Nanobody changes on a Filarioidea Nose resistant-to-fluoxetine domain

The nanobody covered a mostly helical surface of the Nose resistant-to-fluoxetine protein N-terminal domain-containing protein from Filarioidea. Acidic and basic side chains lay among small polar and hydrophobic ones across this face.

Target sequence: MDYLWPTILNDINLPETVVEMCEITQRLPFTSNCRNGLAKIFCSLATFLDANWKECKLESVDYEQCVNCSRNKTNITRQTSWVVTWLDSLGKMPPAVSEGNYYWLGDYEQCSMLRQTGAFDGRYCRILLEIPDAKTHRHCPQLDTITIHFGLCAPSMCTTEEITQLSESQLTIFD

Starting nanobody: QVQLQESGGGLVQAGGSLRLSCAASGNIDSDFYNGWYRQAPGKEREFVAAILFRDRTLYADSVKGRFTISRDNAKNTVYLQMNSLKPEDTAVYYCASGNFDYWGQGTQVTVSS

The two are predicted to dock like this:
């Protein structure tokens, strides 16, 4: 796991992409509390990925530097590990999608647990993503769409309008 | 458990400079998000500046070019150098660390015209 993780991240440039998401949250035209909630997600994810990328085993460092590096990595991981639960709670493609299973709801309980433990003040919501049905007649105007129900553990301080602006789709907030 | 203490605030004439410090009492890694926010009376708290891992910095448009964020890992301290201060910069300045888990109590900055 550990040796594969850095290789995959280097190939897809994931750490830089998540850092850019962390930065963008500070510029969003949203309320301060919503921006802070979004920033907490993406900046914690960026920090978690960066810390797990670092190696404390340096050939030229003395013992004290190695111990301090390892302690720092452990502290960062402990403080940001809730973000793994947040990722795990997101909607994901389920089996039987080709048979019409468009309910990618993720895990409501994991989102609720983050709030209950105080790690992240999240509220489970369902985003409705409307996608044109590919089986619709090609040369006729068609209004048929496939609706994907996507679960998201959103910051509880974000309004429905703010979440809708992020998705550019209609949003249903699950209470 | 980490506690943040801001210092360096005060009264300064327009065009002047101040340097704010945010000292952490615990093991705060320089790789954490460290940011400065400010809140004027009756207004919503707003972002000022942040320093991320690998010393990547961000600034609000209203302070870009005038303010500089930096940190000293050996002292567990984050600094905000504020130059060319304007009356609009008058606010209580807060530091945040630990990806928003820790906030300071704030330091008053007052810029007289």
């Amino acid at each position: 796991m550990d040796y594969l993780w850095p290789t995959i991240l280097n190939d897809i440039n994931l750490p830089e992409t998540v850092v850019e998401m962390c930065e963008i949250t500070q510029r969003l035209p949203f309320t301060s509390n919503c921006r802070n909630g979004l920033a907490k997600i993406f900046c914690s994810l960026a920090t978690f990925l960066d810390a797990n990328w670092k190696e404390c085993k340096l050939e030229s460092v003395d013992y004290e530097q190695c111990v301090n590096c390892s302690r720092n990595k452990t502290n960062i991981t402990r403080q940001t590990s809730w973000v793994v639960t947040w990722l795990d709670s997101l909607g994901k493609m389920p089996p039987a999608v080709s048979e019409g299973n468009y309910y990618w709801l993720g895990d409501y309980e994991q989102c609720s647990m983050l709030r209950q433990t105080g790690a992240f003040d999240g509220r489970y919501c369902r985003i409705l993503l409307e996608i044109p049905d590919a089986k619709t007649h090609r040369h006729c105007p068609q209004l048929d769409t496939i609706t994907i129900h996507f679960g998201l553990c959103a910051p509880s301080m974000c309004t429905t309008e703010e979440i809708t602006q992020l998705s550019e789709s209609q949003l249903t907030i699950f209470d | 458990q980490v506690q943040l203490q801001e210092s360096g605030g005060g009264l300064v004439q327009a065009g002047g400079s101040l340097r704010l410090s945010c000292a952490a009492s615990g093991n705060i890694d320089s790789d954490f998000y460290n940011g400065w926010y400010r809140q004027a009376p009756g207004k919503e708290r707003e972002f000022v500046a942040a320093i991320l891992f690998r010393d990547r910095t961000l600034y609000a448009d209203s302070v870009k070019g005038r303010f500089t964020i930096s940190r000293d890992n050996a002292k567990n301290t984050v600094y905000l150098q504020m130059n060319s201060l304007k009356p609009e910069d008058t606010a209580v300045y807060y530091c945040a660390s630990g990806n928003f888990d820790y906030w300071g109590q704030g330091t008053q900055v007052t810029v007289s015209s």

Every structure and binding effect described here came from prediction, and none was measured. Numbering is sequential along each chain and follows no antibody scheme. Each mutant was made from, and compared with, the best design so far, called the template. Changes were always in the nanobody.

1. Lysine in place of both Phe53 and Leu58 in CDR2 was computed to be strongly unfavorable. Phe53 had rested on target Val19, Ala46, Thr47 and Asp50, and Leu58 on Glu23. The mutant had no reliable binding mode, so the nearby acids apparently did not compensate for putting charges at these packing positions.

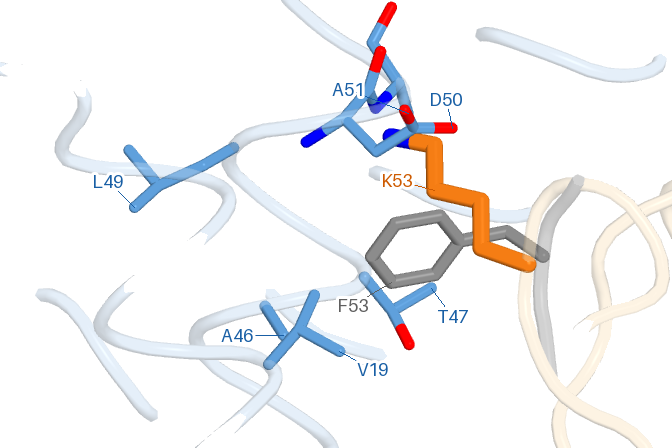
Lys53, laid onto the template's pose, is shown near target Val19, Ala46, Thr47 and Asp50, with the old side chain gray, the new one orange and target residues blue. Throughout, dashed lines are the polar contacts of just the one model drawn; the text goes by what most predictions agree on, which may be fewer bonds.

2. Threonine in place of Asn27 and glycine in place of Phe32, both in CDR1, gave an unfavorable computed result. Position 27 made no consistent contact either way. The Phe32 ring had covered target Thr47, Ile76 and Gln79, whereas glycine only grazed the first two, and the nanobody's Arg56 lost its salt bridge to Glu23. Lost packing was the likely cost.

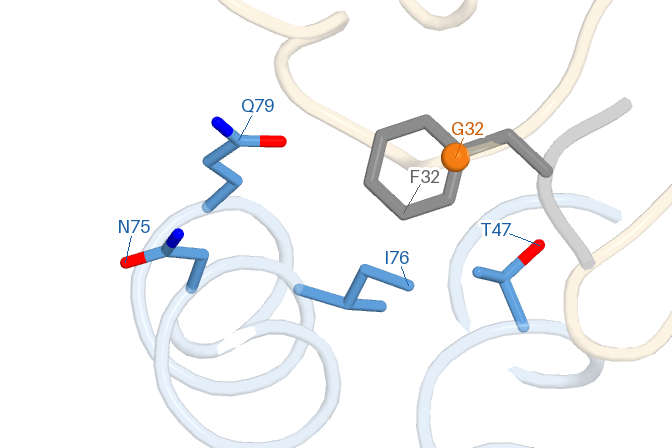
Glycine in place of Phe32 is shown with target Thr47, Ile76 and Gln79.

3. Leucine in place of Phe53, with histidine in place of Phe100 in CDR3, was computed to be very unfavorable. Phe100 had lain against target Asn36, Ala39 and Lys40. Shrinking one phenylalanine and making the other polar may have weakened both patches, but no dependable pose emerged to show this.

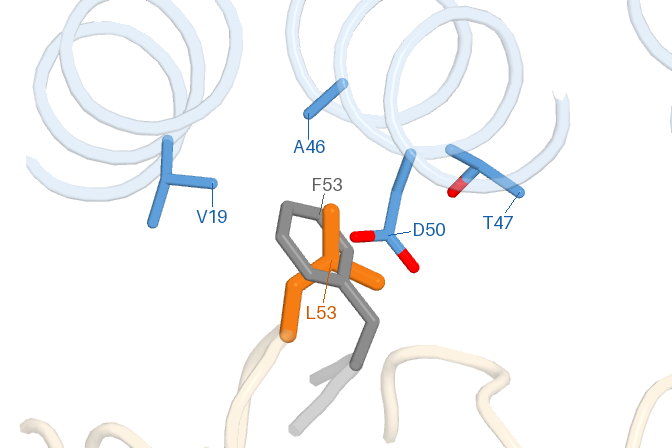
Leucine in place of Phe53 is shown with target Val19, Ala46, Thr47 and Asp50.

4. The computed effect of serine in place of Leu58 and aspartate in place of Asn99 was strongly unfavorable. Leu58 had packed against target Glu23, and Asn99 in CDR3 had hydrogen-bonded to Ser44. Serine offered less packing surface and aspartate risked burying a charge, though the uncertain pose left both explanations open.

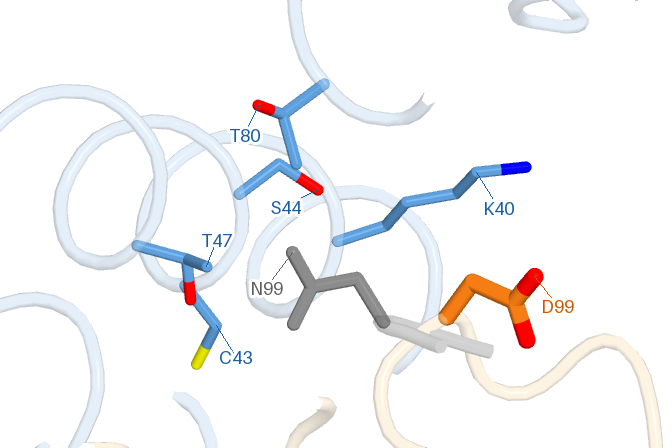
Aspartate in place of Asn99 is shown with target Lys40, Cys43, Ser44 and Thr47.

5. Glutamate in place of Phe53 and tyrosine in place of Arg54 were together computed to be highly unfavorable. Arg54 had formed a salt bridge with target Asp50, which Phe53 also touched. The mutant could not be placed reliably, plausibly because it removed that acid's positive partner and set another acid beside it.

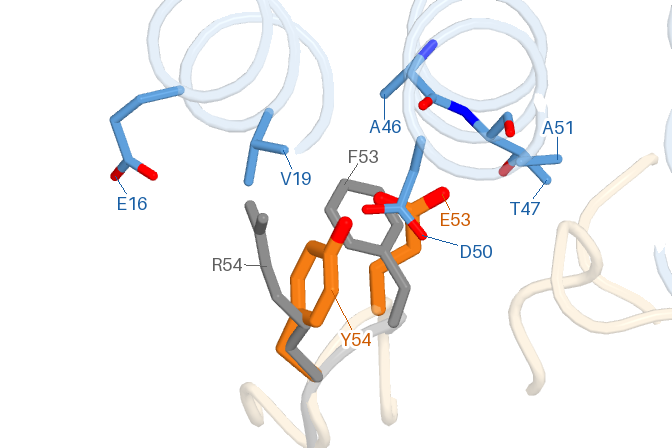
Glu53 and Tyr54, laid onto the template's pose, are shown with target Val19, Thr47 and Asp50.

6. With tyrosine in place of Arg56 and asparagine in place of Leu58, the computed outcome was very unfavorable. Arg56 had paired with target Glu16 and Glu23 while resting on Val19, and Leu58 had also met Glu23. No binding mode was settled on. Neutral tyrosine could not supply the salt bridges, which may have been the problem.

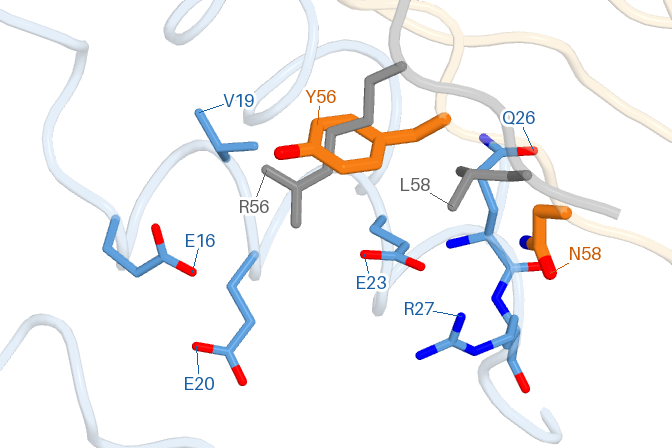
Tyrosine in place of Arg56 and asparagine in place of Leu58 are shown with target Glu16, Val19, Glu23 and Arg27.

7. Lysine in place of Arg56, alongside glutamine in place of Gly98, was computed to be strongly unfavorable. Lysine kept the charge but lacked the broad guanidinium group that had served target Glu16 and Glu23. Gly98 had made no lasting contact, yet a side chain there could have disturbed CDR3. Without a trustworthy pose, the effects could not be separated.

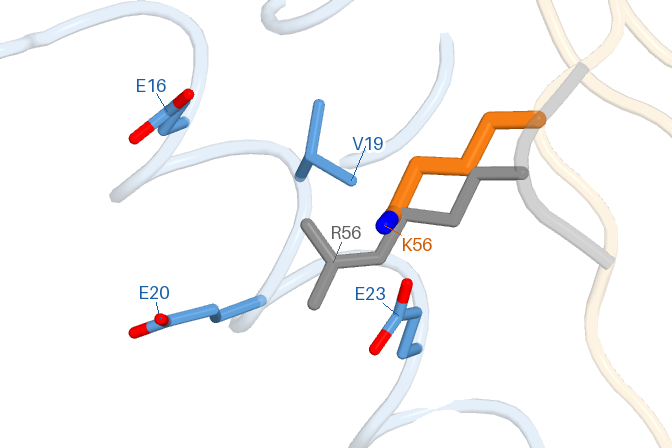
Lysine in place of Arg56 is shown with target Glu16, Val19 and Glu23.

8. A mutant with leucine in place of Phe53 and aspartate in place of Tyr102 was computed to be highly unfavorable. Its placement was uncertain. Leucine offered less surface to the patch around target Val19 and Ala46. Tyr102 had no regular target contact, so any effect there may have been indirect.

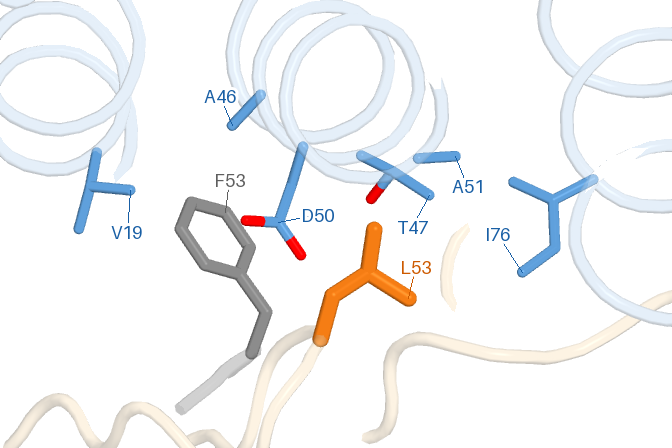
Leucine in place of Phe53 is shown with target Val19, Ala46, Asp50 and Ile76.

9. Leucine in place of Phe53 and phenylalanine in place of Leu58 made a swap computed to be very unfavorable. It moved the ring from the patch at target Val19 and Thr47 to the position beside Glu23, and no reliable complex resulted. Hydrophobic character alone did not seem sufficient.

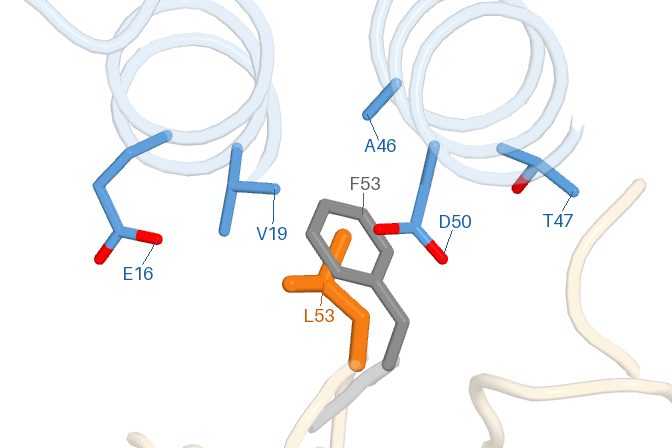
Leucine in place of Phe53 is shown with target Glu16, Val19, Ala46 and Thr47.

10. Glutamate in place of Asp29 and phenylalanine in place of Asn99 were computed to be favorable. Asp29 had leaned on target Ile76, while the longer glutamate reached Arg78 for a salt bridge. Phe99 traded the hydrogen bond to Ser44 for packing on Lys40, Cys43 and Ser44. The nanobody also gained hydrogen bonds from the Ser30 backbone to Gln79 and from Tyr37 to Asn36, and Leu52 settled on Cys22. Either change could have contributed, and both entered the template.

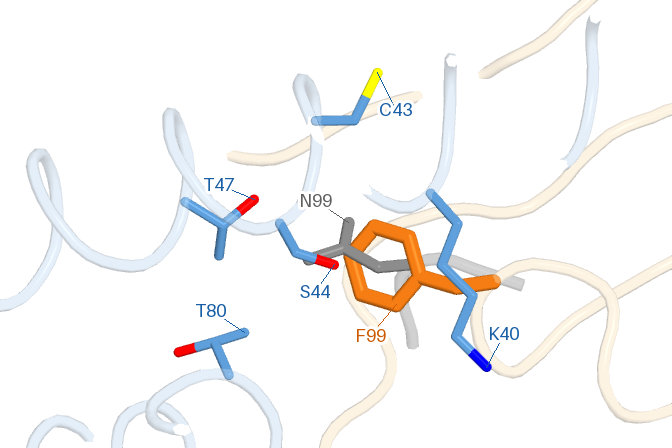
Phenylalanine in place of Asn99 is shown with target Lys40, Cys43, Ser44 and Thr47.

11. Leucine in place of Phe53, with asparagine back in place of Phe99, was computed to be unfavorable. Leu53 still met target Val19, Ala46 and Asp50 but lost Thr47, and Asn99 only brushed the surface its ring predecessor had covered. The salt bridge from Glu29 to Arg78 also disappeared. Thinner packing at both positions probably contributed.

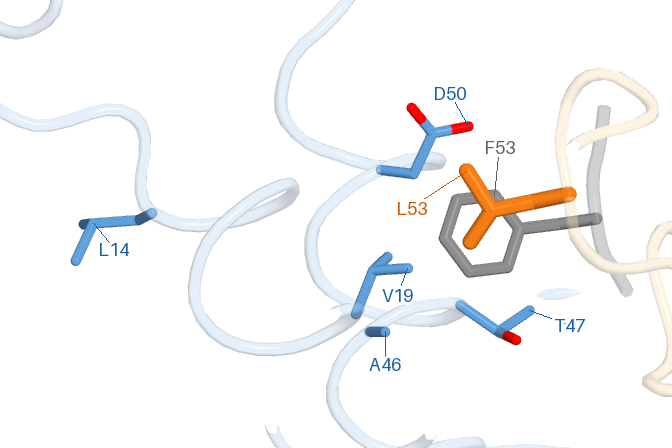
Leucine in place of Phe53 is shown with target Leu14, Val19, Ala46 and Asp50.

12. Threonine in place of Phe32 and phenylalanine in place of Tyr33 were computed to be roughly neutral. Thr32 kept target Ile76 but gave up Thr47, Phe33 rested on Cys43 as tyrosine had, and Leu52 left Cys22. Neither the ring at 32 nor the hydroxyl at 33 seemed essential here. The template was unchanged.

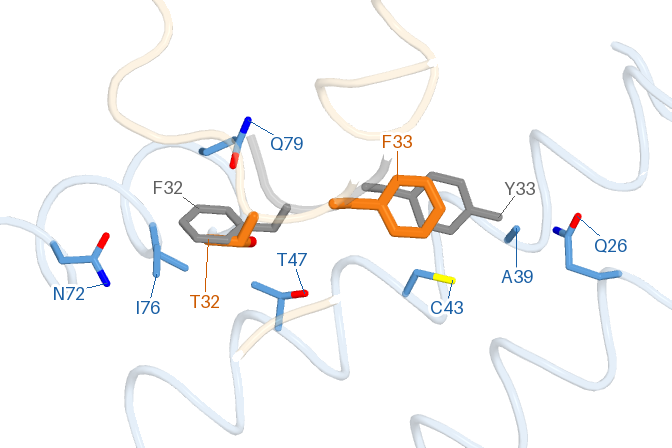
Threonine in place of Phe32 and phenylalanine in place of Tyr33 are shown with target Cys43, Thr47 and Ile76.

13. Asparagine in place of both Leu58 and Asp101 gave a favorable computed outcome. Asn58 preserved the packing on target Glu23 and added hydrogen bonds to its backbone and to Arg27. Asn101 held Lys40 by a hydrogen bond instead of a salt bridge, and the nanobody's Phe32 gained Asn72. Neutral amides apparently suited these charged surroundings, though their shares were unknown. This mutant became the template.

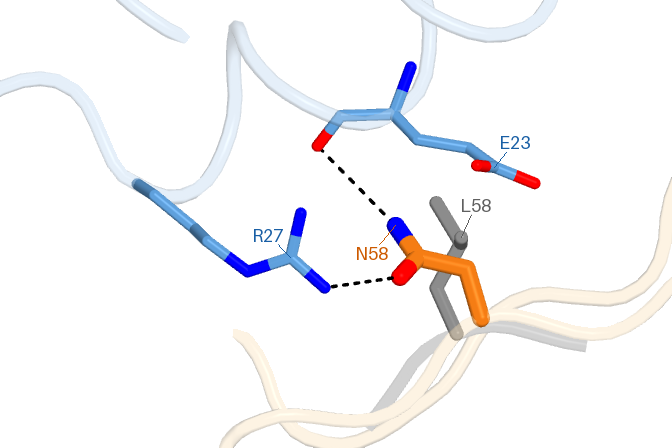
Asparagine in place of Leu58 is shown with target Glu23 and Arg27.

14. Tryptophan in place of Asp31 and phenylalanine in place of Leu52 were computed to be strongly unfavorable. Asp31 had by then only grazed target Gln79, and tryptophan found no stable partner. Phe52 pressed on Cys22 and Glu23, where leucine had just skimmed Cys22. Meanwhile Phe32 shifted from Asn72 and Ile76 to Thr80, and Phe99 from Thr47 toward Lys40, suggesting that the added bulk displaced useful packing.

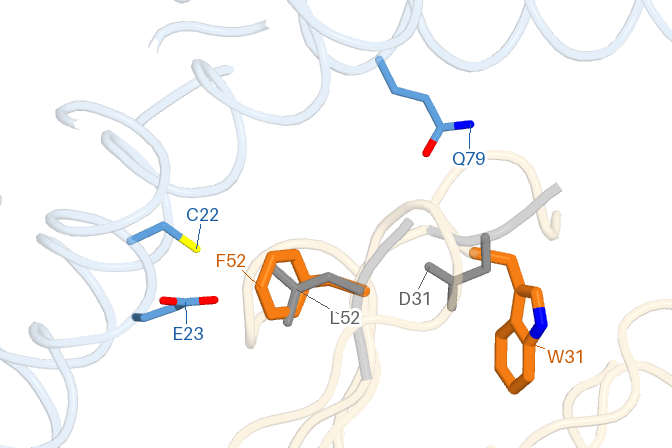
Phenylalanine in place of Leu52 and tryptophan in place of Asp31 are shown with target Cys22, Glu23 and Gln79.

15. For histidine in place of Phe99 and asparagine in place of Phe100, the computed effect was highly unfavorable. The rings had covered target Cys43, Ser44, Thr47 and Thr80, and Asn36, Ala39 and Lys40, respectively. With both positions polar, no credible pose remained, consistent with CDR3 acting as a hydrophobic anchor.

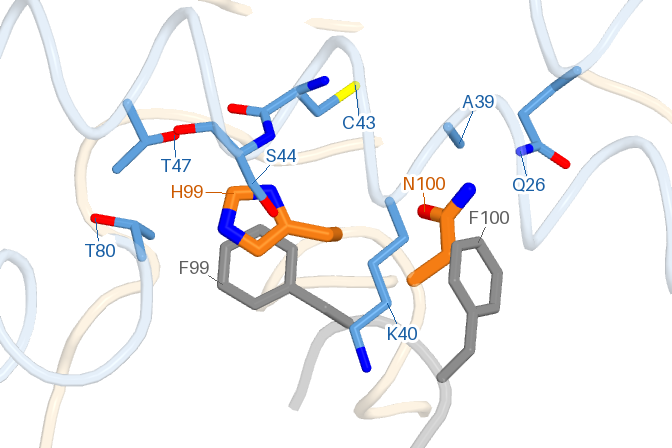
Histidine in place of Phe99 and asparagine in place of Phe100 are shown with target Ala39, Lys40, Cys43 and Thr47.

16. Leucine in place of Phe32 and valine in place of Tyr33 were computed to be unfavorable. Leu32 kept target Ile76 but lost Thr47 and Asn72, and Val33 scarcely reached Cys43. Framework contacts rearranged, with Tyr37 losing its hydrogen bond to Gln26. Since mutant 12 had tolerated a smaller residue at 32, losing the ring at 33 was the likelier cause.

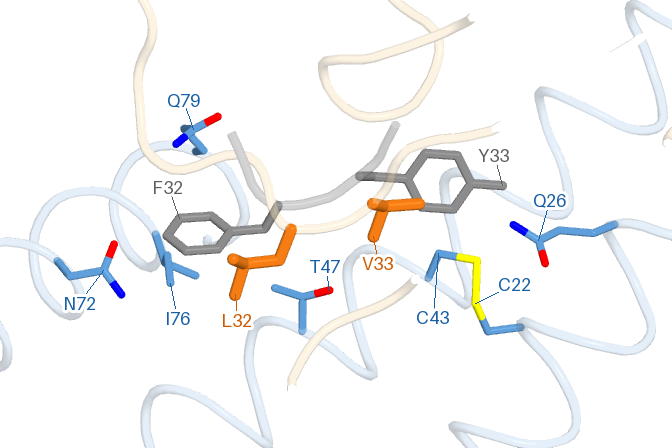
Leucine in place of Phe32 and valine in place of Tyr33 are shown with target Gln26, Cys43, Thr47 and Ile76.

17. Valine in place of Phe53, with asparagine in place of Thr57, was computed to be very unfavorable. Val53 touched the same target residues as the ring, and position 57 lost only a faint contact with Glu23, so local contacts explained little. Farther away, Glu29 let go of Arg78, Ser30 of Gln79 and Phe32 of Asn72, suggesting that CDR1 had shifted.

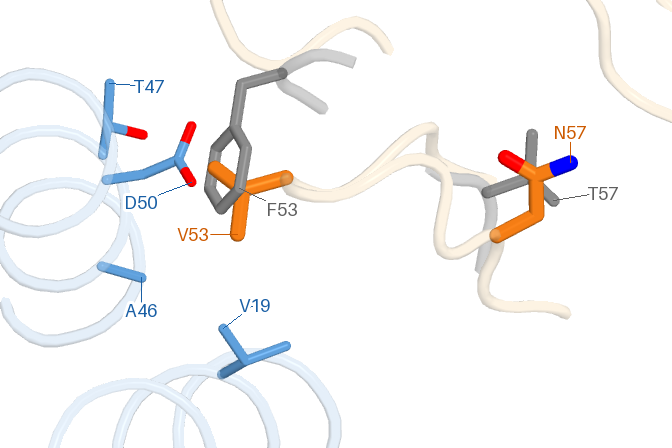
Valine in place of Phe53 is shown with target Val19, Ala46, Thr47 and Asp50.

18. Tyrosine in place of Phe53, with leucine back in place of Asn58, was computed to be favorable. Tyr53 left target Val19, Ala46 and Thr47 to lie against Asp50, Ala51, Asn72 and Ile76, a partly polar site that may suit a ring bearing a hydroxyl. Leu58 kept the packing on Glu23 without the hydrogen bonds. The nanobody's Tyr33 gained a hydrogen bond to Gln26, while Phe32 lost Thr47 and Arg56 lost its salt bridge to Glu23. Both changes were kept, though neither was tested alone.

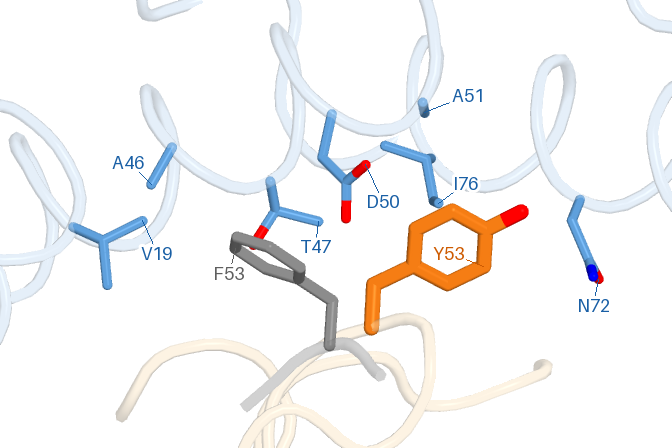
Tyrosine in place of Phe53 is shown with target Val19, Asp50, Ala51, Asn72 and Ile76.

Mutant 18 was the best design overall, with a confidently modelled interface and far better predicted binding than the start. It differed from the start by Glu29, Tyr53, Phe99 and Asn101.

Final nanobody: QVQLQESGGGLVQAGGSLRLSCAASGNIESDFYNGWYRQAPGKEREFVAAILYRDRTLYADSVKGRFTISRDNAKNTVYLQMNSLKPEDTAVYYCASGFFNYWGQGTQVTVSS

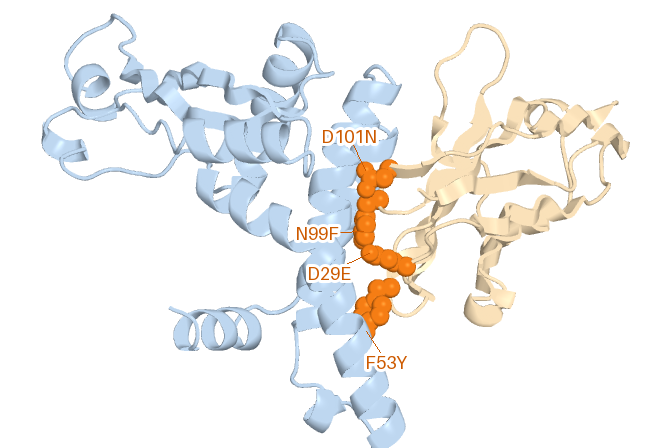
The final complex is shown with the target pale blue, the nanobody pale orange and the side chains that differ from the start as orange spheres.

The predictions favored aromatic side chains against this target's helices: Phe99 over Cys43, Ser44, Thr47 and Thr80, Phe100 over Asn36, Ala39 and Lys40, a ring at 33 on Cys43, and a ring at 53 beside Asp50, with tyrosine in the best design. The acidic side was met by arginines, Arg54 at target Asp50 and Glu59, and Arg56 at Glu16. Polar nanobody groups completed the interface, with Tyr33 and Tyr37 at Gln26, Asn101 at Lys40, the Ser30 backbone at Gln79, and Glu44 and Arg45 near Ser32 and Arg35.

There was more latitude at 58, where leucine or asparagine served, and at 32, where threonine was tolerated. The salt bridge from Glu29 did not persist in the final model. The predictions argued against aliphatic or charged residues at 53, polar replacements for the CDR3 phenylalanines, loss of either arginine, and added bulk at 31 and 52. Because every mutant carried two changes, these preferences remained inferences.